Q: The target is a YCII-related domain-containing protein: MYLAVTAYRNGQLPPQPAVEEHWCYLDARYAERRLLCSGPQRAGTGGVLVVRAEDEESARALLDGDPLVRDGHVSYTLTAFRATRAADRAWVDP

The starting nanobody, numbered sequentially along its chain, is: QVQLQESGGGLVQAGGSLRLSCAASGRGDTILAMGWYRQAPGKERELVATIIDFEFEYYADSVRGRFTIARDNAKNTVYLQMNSLNPEDTAVYYCNAIIIPGGRTLKKRYWGQGTQVTVSS

This is the structural model for those sequences.
Amino acid sequence: MYLAVTAYRNGQLPPQPAVEEHWCYLDARYAERRLLCSGPQRAGTGGVLVVRAEDEESARALLDGDPLVRDGHVSYTLTAFRATRAADRAWVDP
Amino acid sequence: QVQLQESGGGLVQAGGSLRLSCAASGRGDTILAMGWYRQAPGKERELVATIIDFEFEYYADSVRGRFTIARDNAKNTVYLQMNSLNPEDTAVYYCNAIIIPGGRTLKKRYWGQGTQVTVSS
Repeated sequence: MYLAVTAYRNGQLPPQPAVEEHWCYLDARYAERRLLCSGPQRAGTGGVLVVRAEDEESARALLDGDPLVRDGHVSYTLTAFRATRAADRAWVDP
Repeated sequence: QVQLQESGGGLVQAGGSLRLSCAASGRGDTILAMGWYRQAPGKERELVATIIDFEFEYYADSVRGRFTIARDNAKNTVYLQMNSLNPEDTAVYYCNAIIIPGGRTLKKRYWGQGTQVTVSS
């Protein structure tokens, strides 16, 4: 599992069309079961995504395909973690 | 079912002000964006203002500085304060929302029925 934390570049808000393209991108990743959850940070500085991926390269490919990342509106960090506990194991077990 | 309830349109003199409101119905829904589009006769529907994730207000260039969008999350309601109105603002104004219905994963776009705003010179 991977925790992605995004940040707006230079504190600048993404253009509205880019945000809508980003939501369409996320819809497809949710349909593929590659996202557990996601949402904006309460501080308003970016977003958070919990990613189901086999390795870091796959998680980075998912993030790099995001229109907000691809077009330079946000940067991100990734933290690998093992989901030793989950409310629904079907989402986290191999 | 998500429904959008609009109010606040009408006739106003140039230089005047109006306040539109739109309330979204539905329990357990996640609202990603709410805002306003407008359509003048013979023109395509265009974005006026939208608020995304409570934090990001977007305005068309033609209304920036004159119109203000605000959201009341407790009521799932968006307001459009329109100041310094001119005849070019005359249009049908449509509430718009992007919502993930309760118990769903995918977003959908919803439209209100529209409210007429007429600015006389």

A: All structures and binding outcomes here are computed estimates, and none has been measured.

Q: Does A33Y, in CDR1, make the nanobody bind more tightly?

A: No, less tightly, by prediction, so Ala33 stays. Alanine rests against the target's Trp23, whereas the mutant cannot be placed reliably. There is probably too little room for tyrosine.

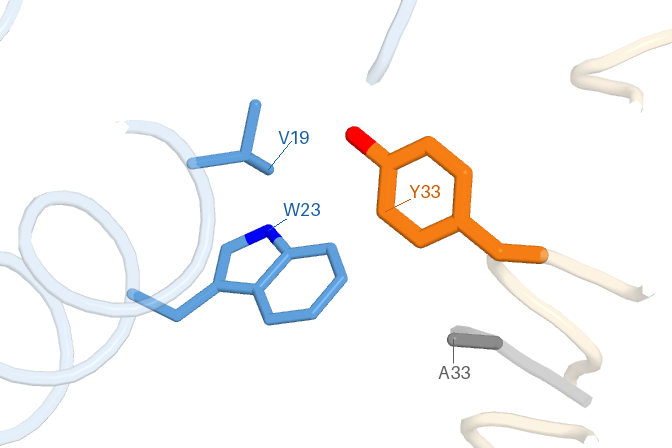
A33Y is shown with the old side chain gray, the new one orange, and target Val19 and Trp23 blue. These views use one predicted model apiece and draw its polar contacts as dashes; only those that persist from model to model count as bonds in the text.

Q: Does E55D, in CDR2, make a better or a worse binder?

A: Neither; predicted binding stays comparable, and Glu55 remains. Glutamate only grazes the target's loop residue Gly44, and the shorter aspartate makes no lasting contact, so there seems little to lose.

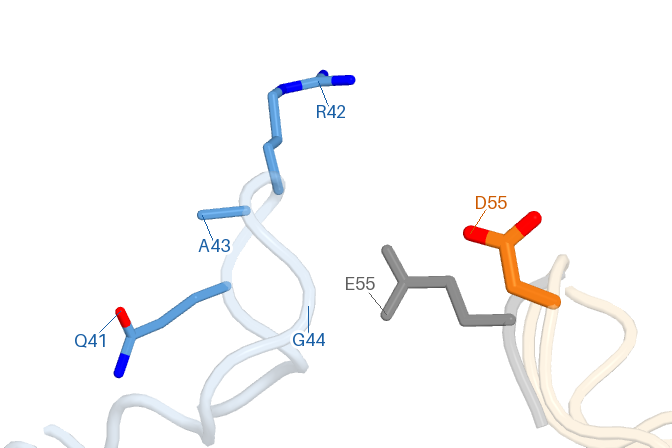
E55D is shown beside target Gln41 through Gly44.

Q: Is binding stronger or weaker with K107R, in CDR3?

A: About equal in the prediction, so Lys107 stays. Arginine preserves the salt bridge to target Asp27 and the contact with Trp23, which may be what matters. It gives up target Cys24, and the binder's Ile98 loses touch with target Glu20.

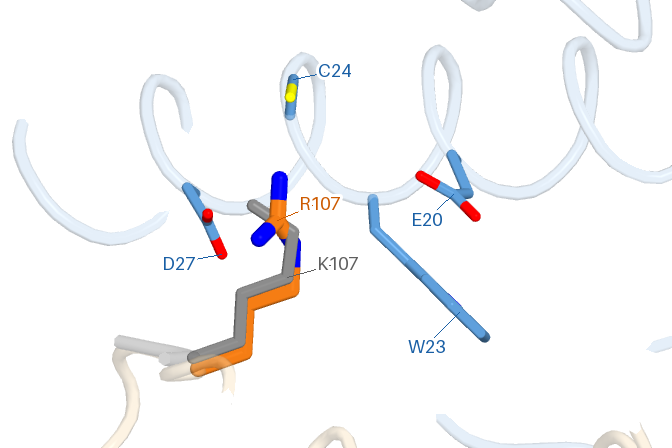
K107R is shown with target Glu20, Trp23, Cys24 and Asp27.

Q: Does a mutant combining T50Q and Y58N in CDR2 with I98Q in CDR3 bind more tightly?

A: No, it is predicted to bind less tightly and is dropped. In the parent sequence, Thr50 meets target Gln16, Tyr58 lies along target Pro14 to Gln16, and Ile98 touches target Glu20 and Trp23. The mutant's placement is uncertain. Polar amides may replace that packing poorly, but no single edit can be blamed.

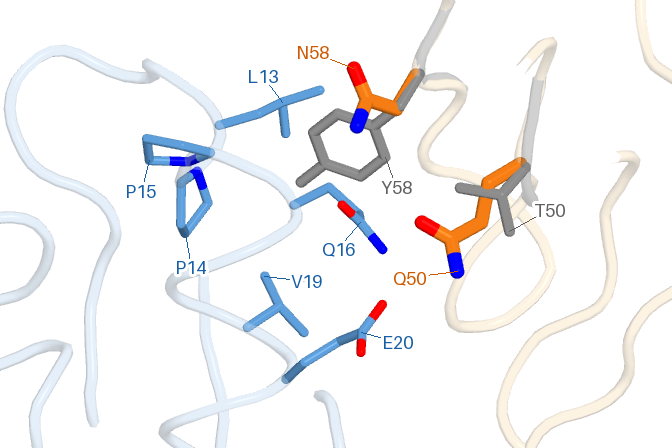
Y58N and T50Q are overlaid on the parent's pose, near target Leu13 through Gln16.

Q: Is the binder better or worse with Y58D alone?

A: Worse, as modelled, so Tyr58 stays. Besides covering the target's Pro14 and Pro15, tyrosine hydrogen-bonds to the Pro14 backbone. Aspartate yields no dependable arrangement, and a small charged group is probably a poor partner for proline rings.

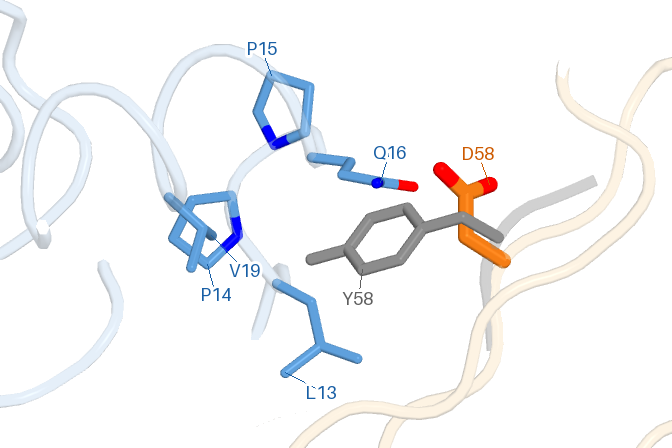
Y58D is shown with target Pro14, Pro15 and Gln16.

Q: Take I52M in CDR2 with T105V and K107Y in CDR3: stronger or weaker?

A: Weaker, by prediction, and none is kept. The parent sequence sets Ile52 against target Val19 and Trp23, Thr105 against target Tyr30, and Lys107 in a salt bridge with target Asp27. Losing that charge pair could hurt, but the mutant's contacts are unresolved and its edits cannot be separated.

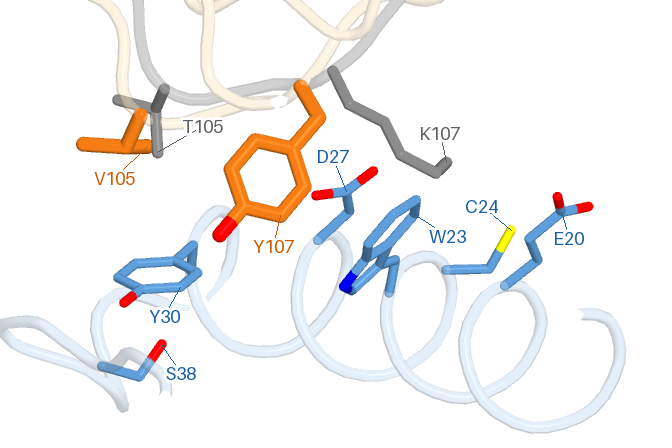
K107Y and T105V are shown with target Trp23, Cys24, Asp27 and Tyr30.

Q: Does the E55R mutant bind more tightly than the parent sequence?

A: Yes, more tightly in the prediction, and it becomes the parent sequence. Where glutamate only brushes target Gly44, arginine hydrogen-bonds to the backbone of target Arg42. A long donor probably suits this loop's carbonyls better than either acid.

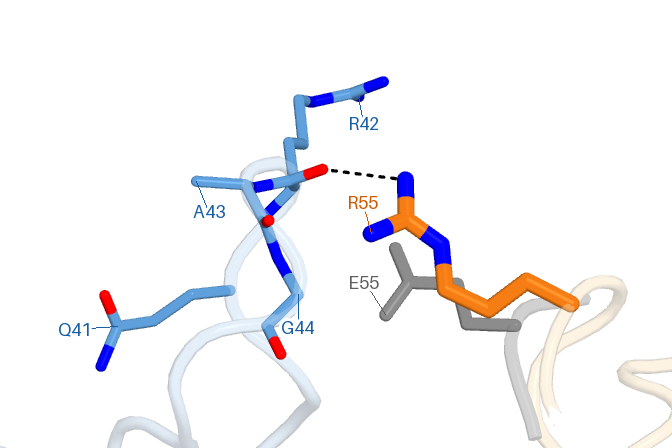
E55R is shown beside target Gln41 through Gly44.

Q: Does D53Y, in CDR2, make a better or a worse binder?

A: A better one, as computed, and it is carried forward. Aspartate touches only target Pro40, while tyrosine also reaches Leu13 and Trp23 and hydrogen-bonds to the latter. Its ring seems to fill a hydrophobic patch. The binder's Ile52 gains target Leu13 and Gln16, and its Thr50 hydrogen-bonds to that glutamine, which its Tyr58 no longer touches.

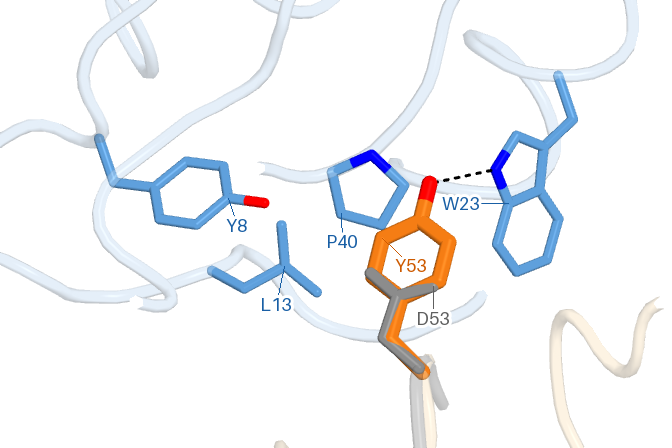
D53Y is shown with target Tyr8, Leu13, Trp23 and Pro40.

Q: Is binding stronger or weaker with K107W?

A: Neither; it is predicted to be about equal, so lysine stays. Tryptophan still lies against target Trp23 and Cys24, with a hydrogen bond replacing the salt bridge to Asp27, while some contacts shift elsewhere. Positive charge appears dispensable here.

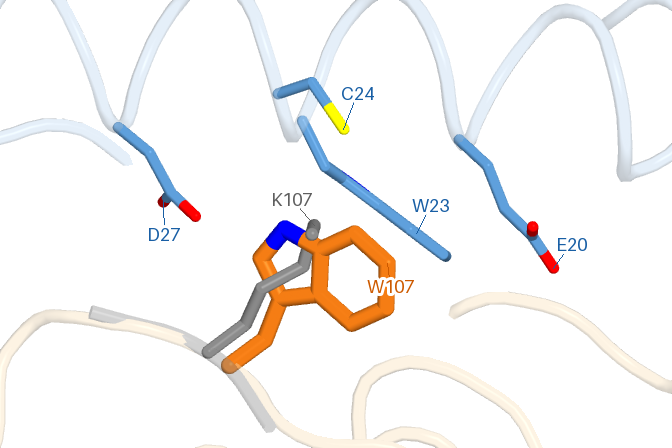
K107W is shown with target Trp23, Cys24 and Asp27.

Q: Does L32F, in CDR1, tighten binding?

A: No, predicted binding is far less tight, and Leu32 stays. Leucine sits against target Trp23, while the mutant has no trustworthy fit. As at neighbouring position 33, a bulkier side chain probably crowds the site.

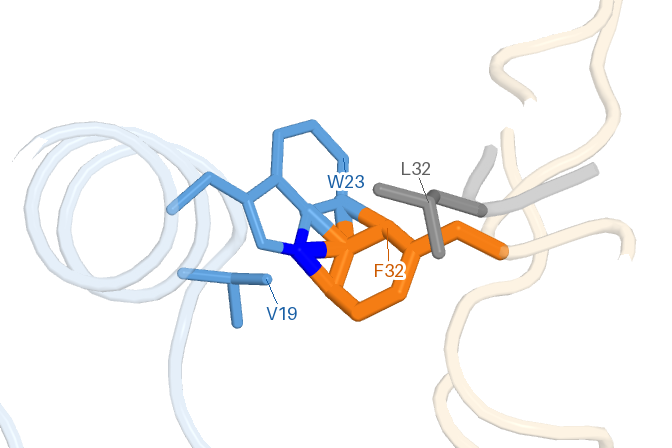
L32F is shown with target Val19 and Trp23.

Q: Is the R55Y mutant a better or a worse binder?

A: Far worse, by prediction, so Arg55 stays. In the current parent sequence, arginine touches target Gly44 and hydrogen-bonds to the Ala43 backbone. Tyrosine leans on target Pro40 instead, and the binder's Thr50 loses its hydrogen bond to target Gln16. Letting go of the loop may explain the drop.

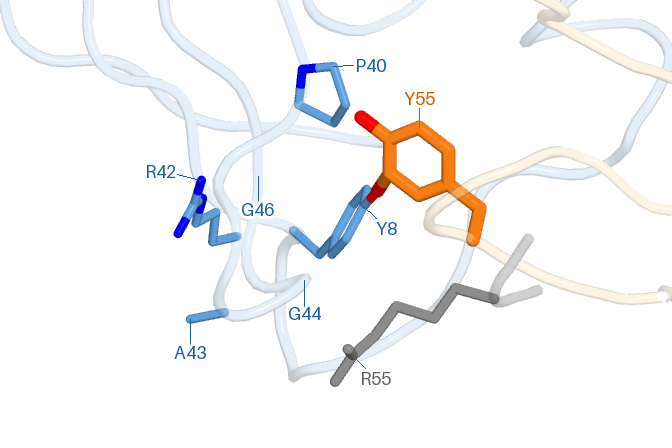
R55Y is shown with target Pro40, Arg42, Ala43 and Gly44.

Q: Stronger or weaker with L32F, Y58M and I98V together?

A: Far weaker, as modelled, and all are discarded. The original side chains meet target Trp23, Pro15 and Glu20, but their replacements cannot be located with confidence. L32F is already very damaging alone, so this says little about the other two.

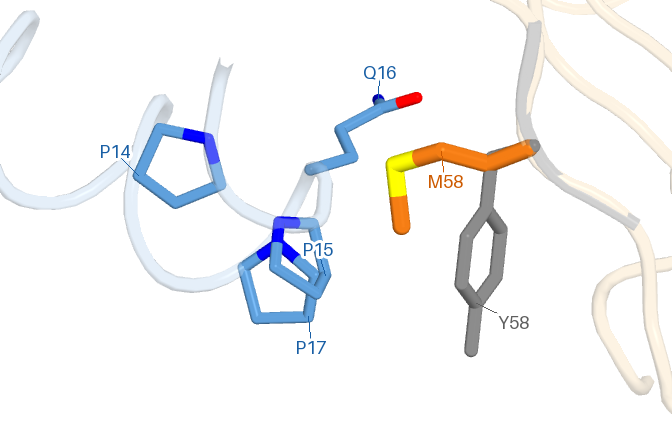
Y58M is overlaid on the parent's pose, beside target Pro14 through Pro17.

Q: Do Y53I and R55K, with R109G in CDR3, give tighter binding?

A: No, it is expected to be far less tight, and the parent sequence stands. The edits remove Tyr53's ring and its hydrogen bond to target Trp23, shorten the side chain reaching target Ala43, and abolish Arg109's salt bridge to target Glu20. No reliable complex emerges, and any of these could contribute.

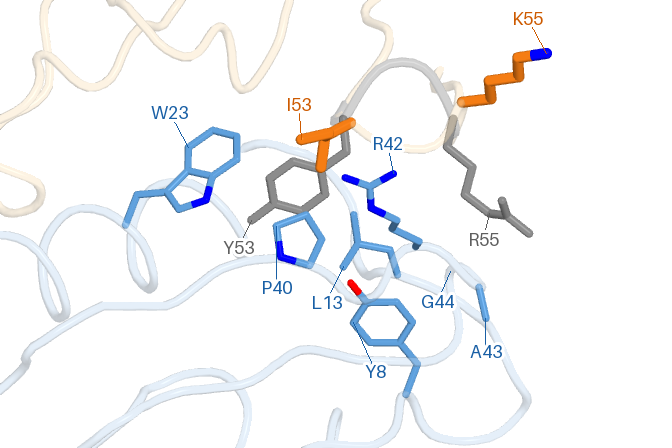
Y53I and R55K are overlaid on the parent's pose, near target Leu13, Trp23, Pro40 and Ala43.

Q: Does I98Y make a better or a worse binder?

A: Neither; it is comparable in the prediction, so Ile98 remains. Tyrosine keeps contact with target Glu20 and Trp23 and adds a hydrogen bond to Glu20. However, the binder's Arg109 loses its salt bridge there, and its Lys107 leaves target Cys24, so gains and losses may cancel.

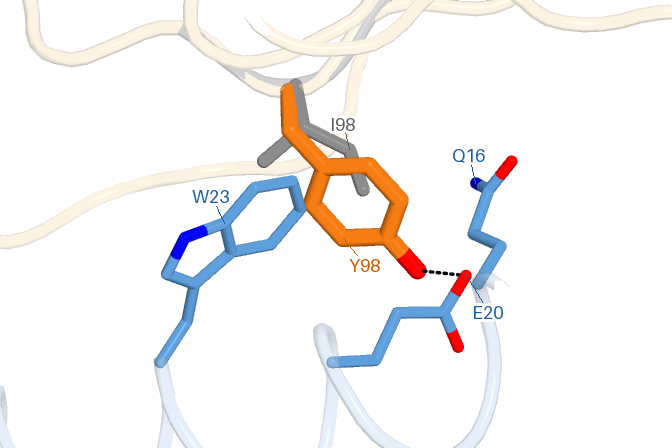
I98Y is shown with target Gln16, Glu20 and Trp23.

Q: Is binding stronger or weaker with F56P, in CDR2?

A: Far weaker, as computed, so Phe56 stays. Its ring nestles against target Tyr8 and Leu13, whereas proline scarcely reaches Leu13. The binder's Arg55 switches backbone partners, and its Thr50 leaves target Gln16. Proline probably both sacrifices packing and distorts CDR2.

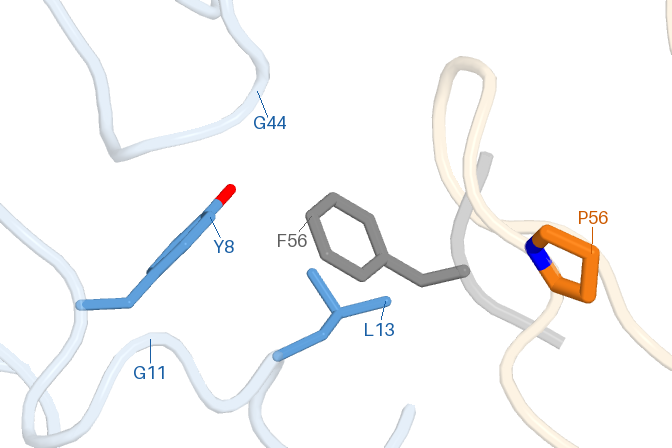
F56P is shown with target Tyr8, Gly11, Leu13 and Gly44.

Q: Does the Y53F mutant bind more tightly?

A: No, far less tightly by prediction, and Tyr53 stays. Phenylalanine still meets target Trp23 and Pro40, but loses Leu13 and the hydrogen bond to Trp23. Only the hydroxyl differs, suggesting that it anchors the ring.

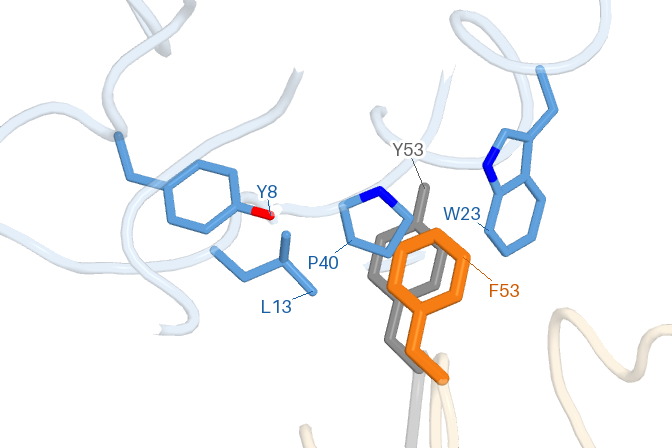
Y53F is shown with target Tyr8, Leu13, Trp23 and Pro40.

Q: Does Y58H, with L106F and R109K in CDR3, make a better or a worse binder?

A: A better binder in the prediction, and all three are kept. His58 hydrogen-bonds to the target backbone at Leu13 and Pro14 and touches Pro14 and Pro15, where the parent's tyrosine now meets only Pro15. Phe106 extends leucine's contact with target Asp27 along the helix to Tyr30 and Ala31, and Lys109 preserves the salt bridge to target Glu20.

Elsewhere, the binder's Phe56 gains target Gln12, and its Asn96 replaces Thr50 in hydrogen-bonding to target Gln16. Its Ile52 loses target Leu13, and its Arg55 loses the bond to target Ala43. The new backbone bonds and broader packing plausibly help, but no edit can be credited individually.

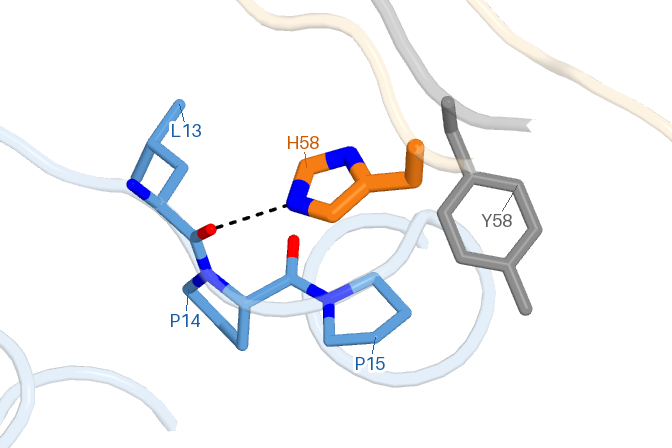
Y58H is shown with target Leu13, Pro14 and Pro15.

Q: Which design is best overall?

A: The one carrying D53Y, E55R, Y58H, L106F and R109K, predicted to bind far better than the start, with a confidently modelled interface: QVQLQESGGGLVQAGGSLRLSCAASGRGDTILAMGWYRQAPGKERELVATIIYFRFEHYADSVRGRFTIARDNAKNTVYLQMNSLNPEDTAVYYCNAIIIPGGRTFKKKYWGQGTQVTVSS

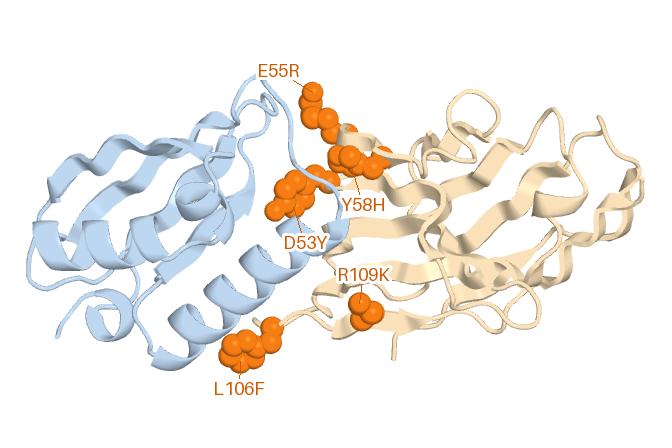
The whole complex is shown with the target pale blue, the binder pale orange, and side chains that differ from the start as orange spheres.

Q: What does this target want from a binder?

A: The predictions favor a close fit around target Trp23, supplied by the binder's Leu32, Ala33, Ile52, Ile98 and Tyr53 with its hydroxyl. Facing the target's loops, they favor arginine at binder position 55, phenylalanine at 56, and apparently a hydrogen-bonding ring at 58.

Along the target helix, the favored design has an aromatic residue at binder position 106 and a positive charge at 109, though neither is tested alone. Position 107 accepts lysine, arginine or tryptophan, each touching target Trp23 and pairing with Asp27.

The predictions argue against aromatic bulk at binder positions 32 and 33, losing the hydroxyl at 53, an acid or tyrosine at 55, proline at 56 and aspartate at 58.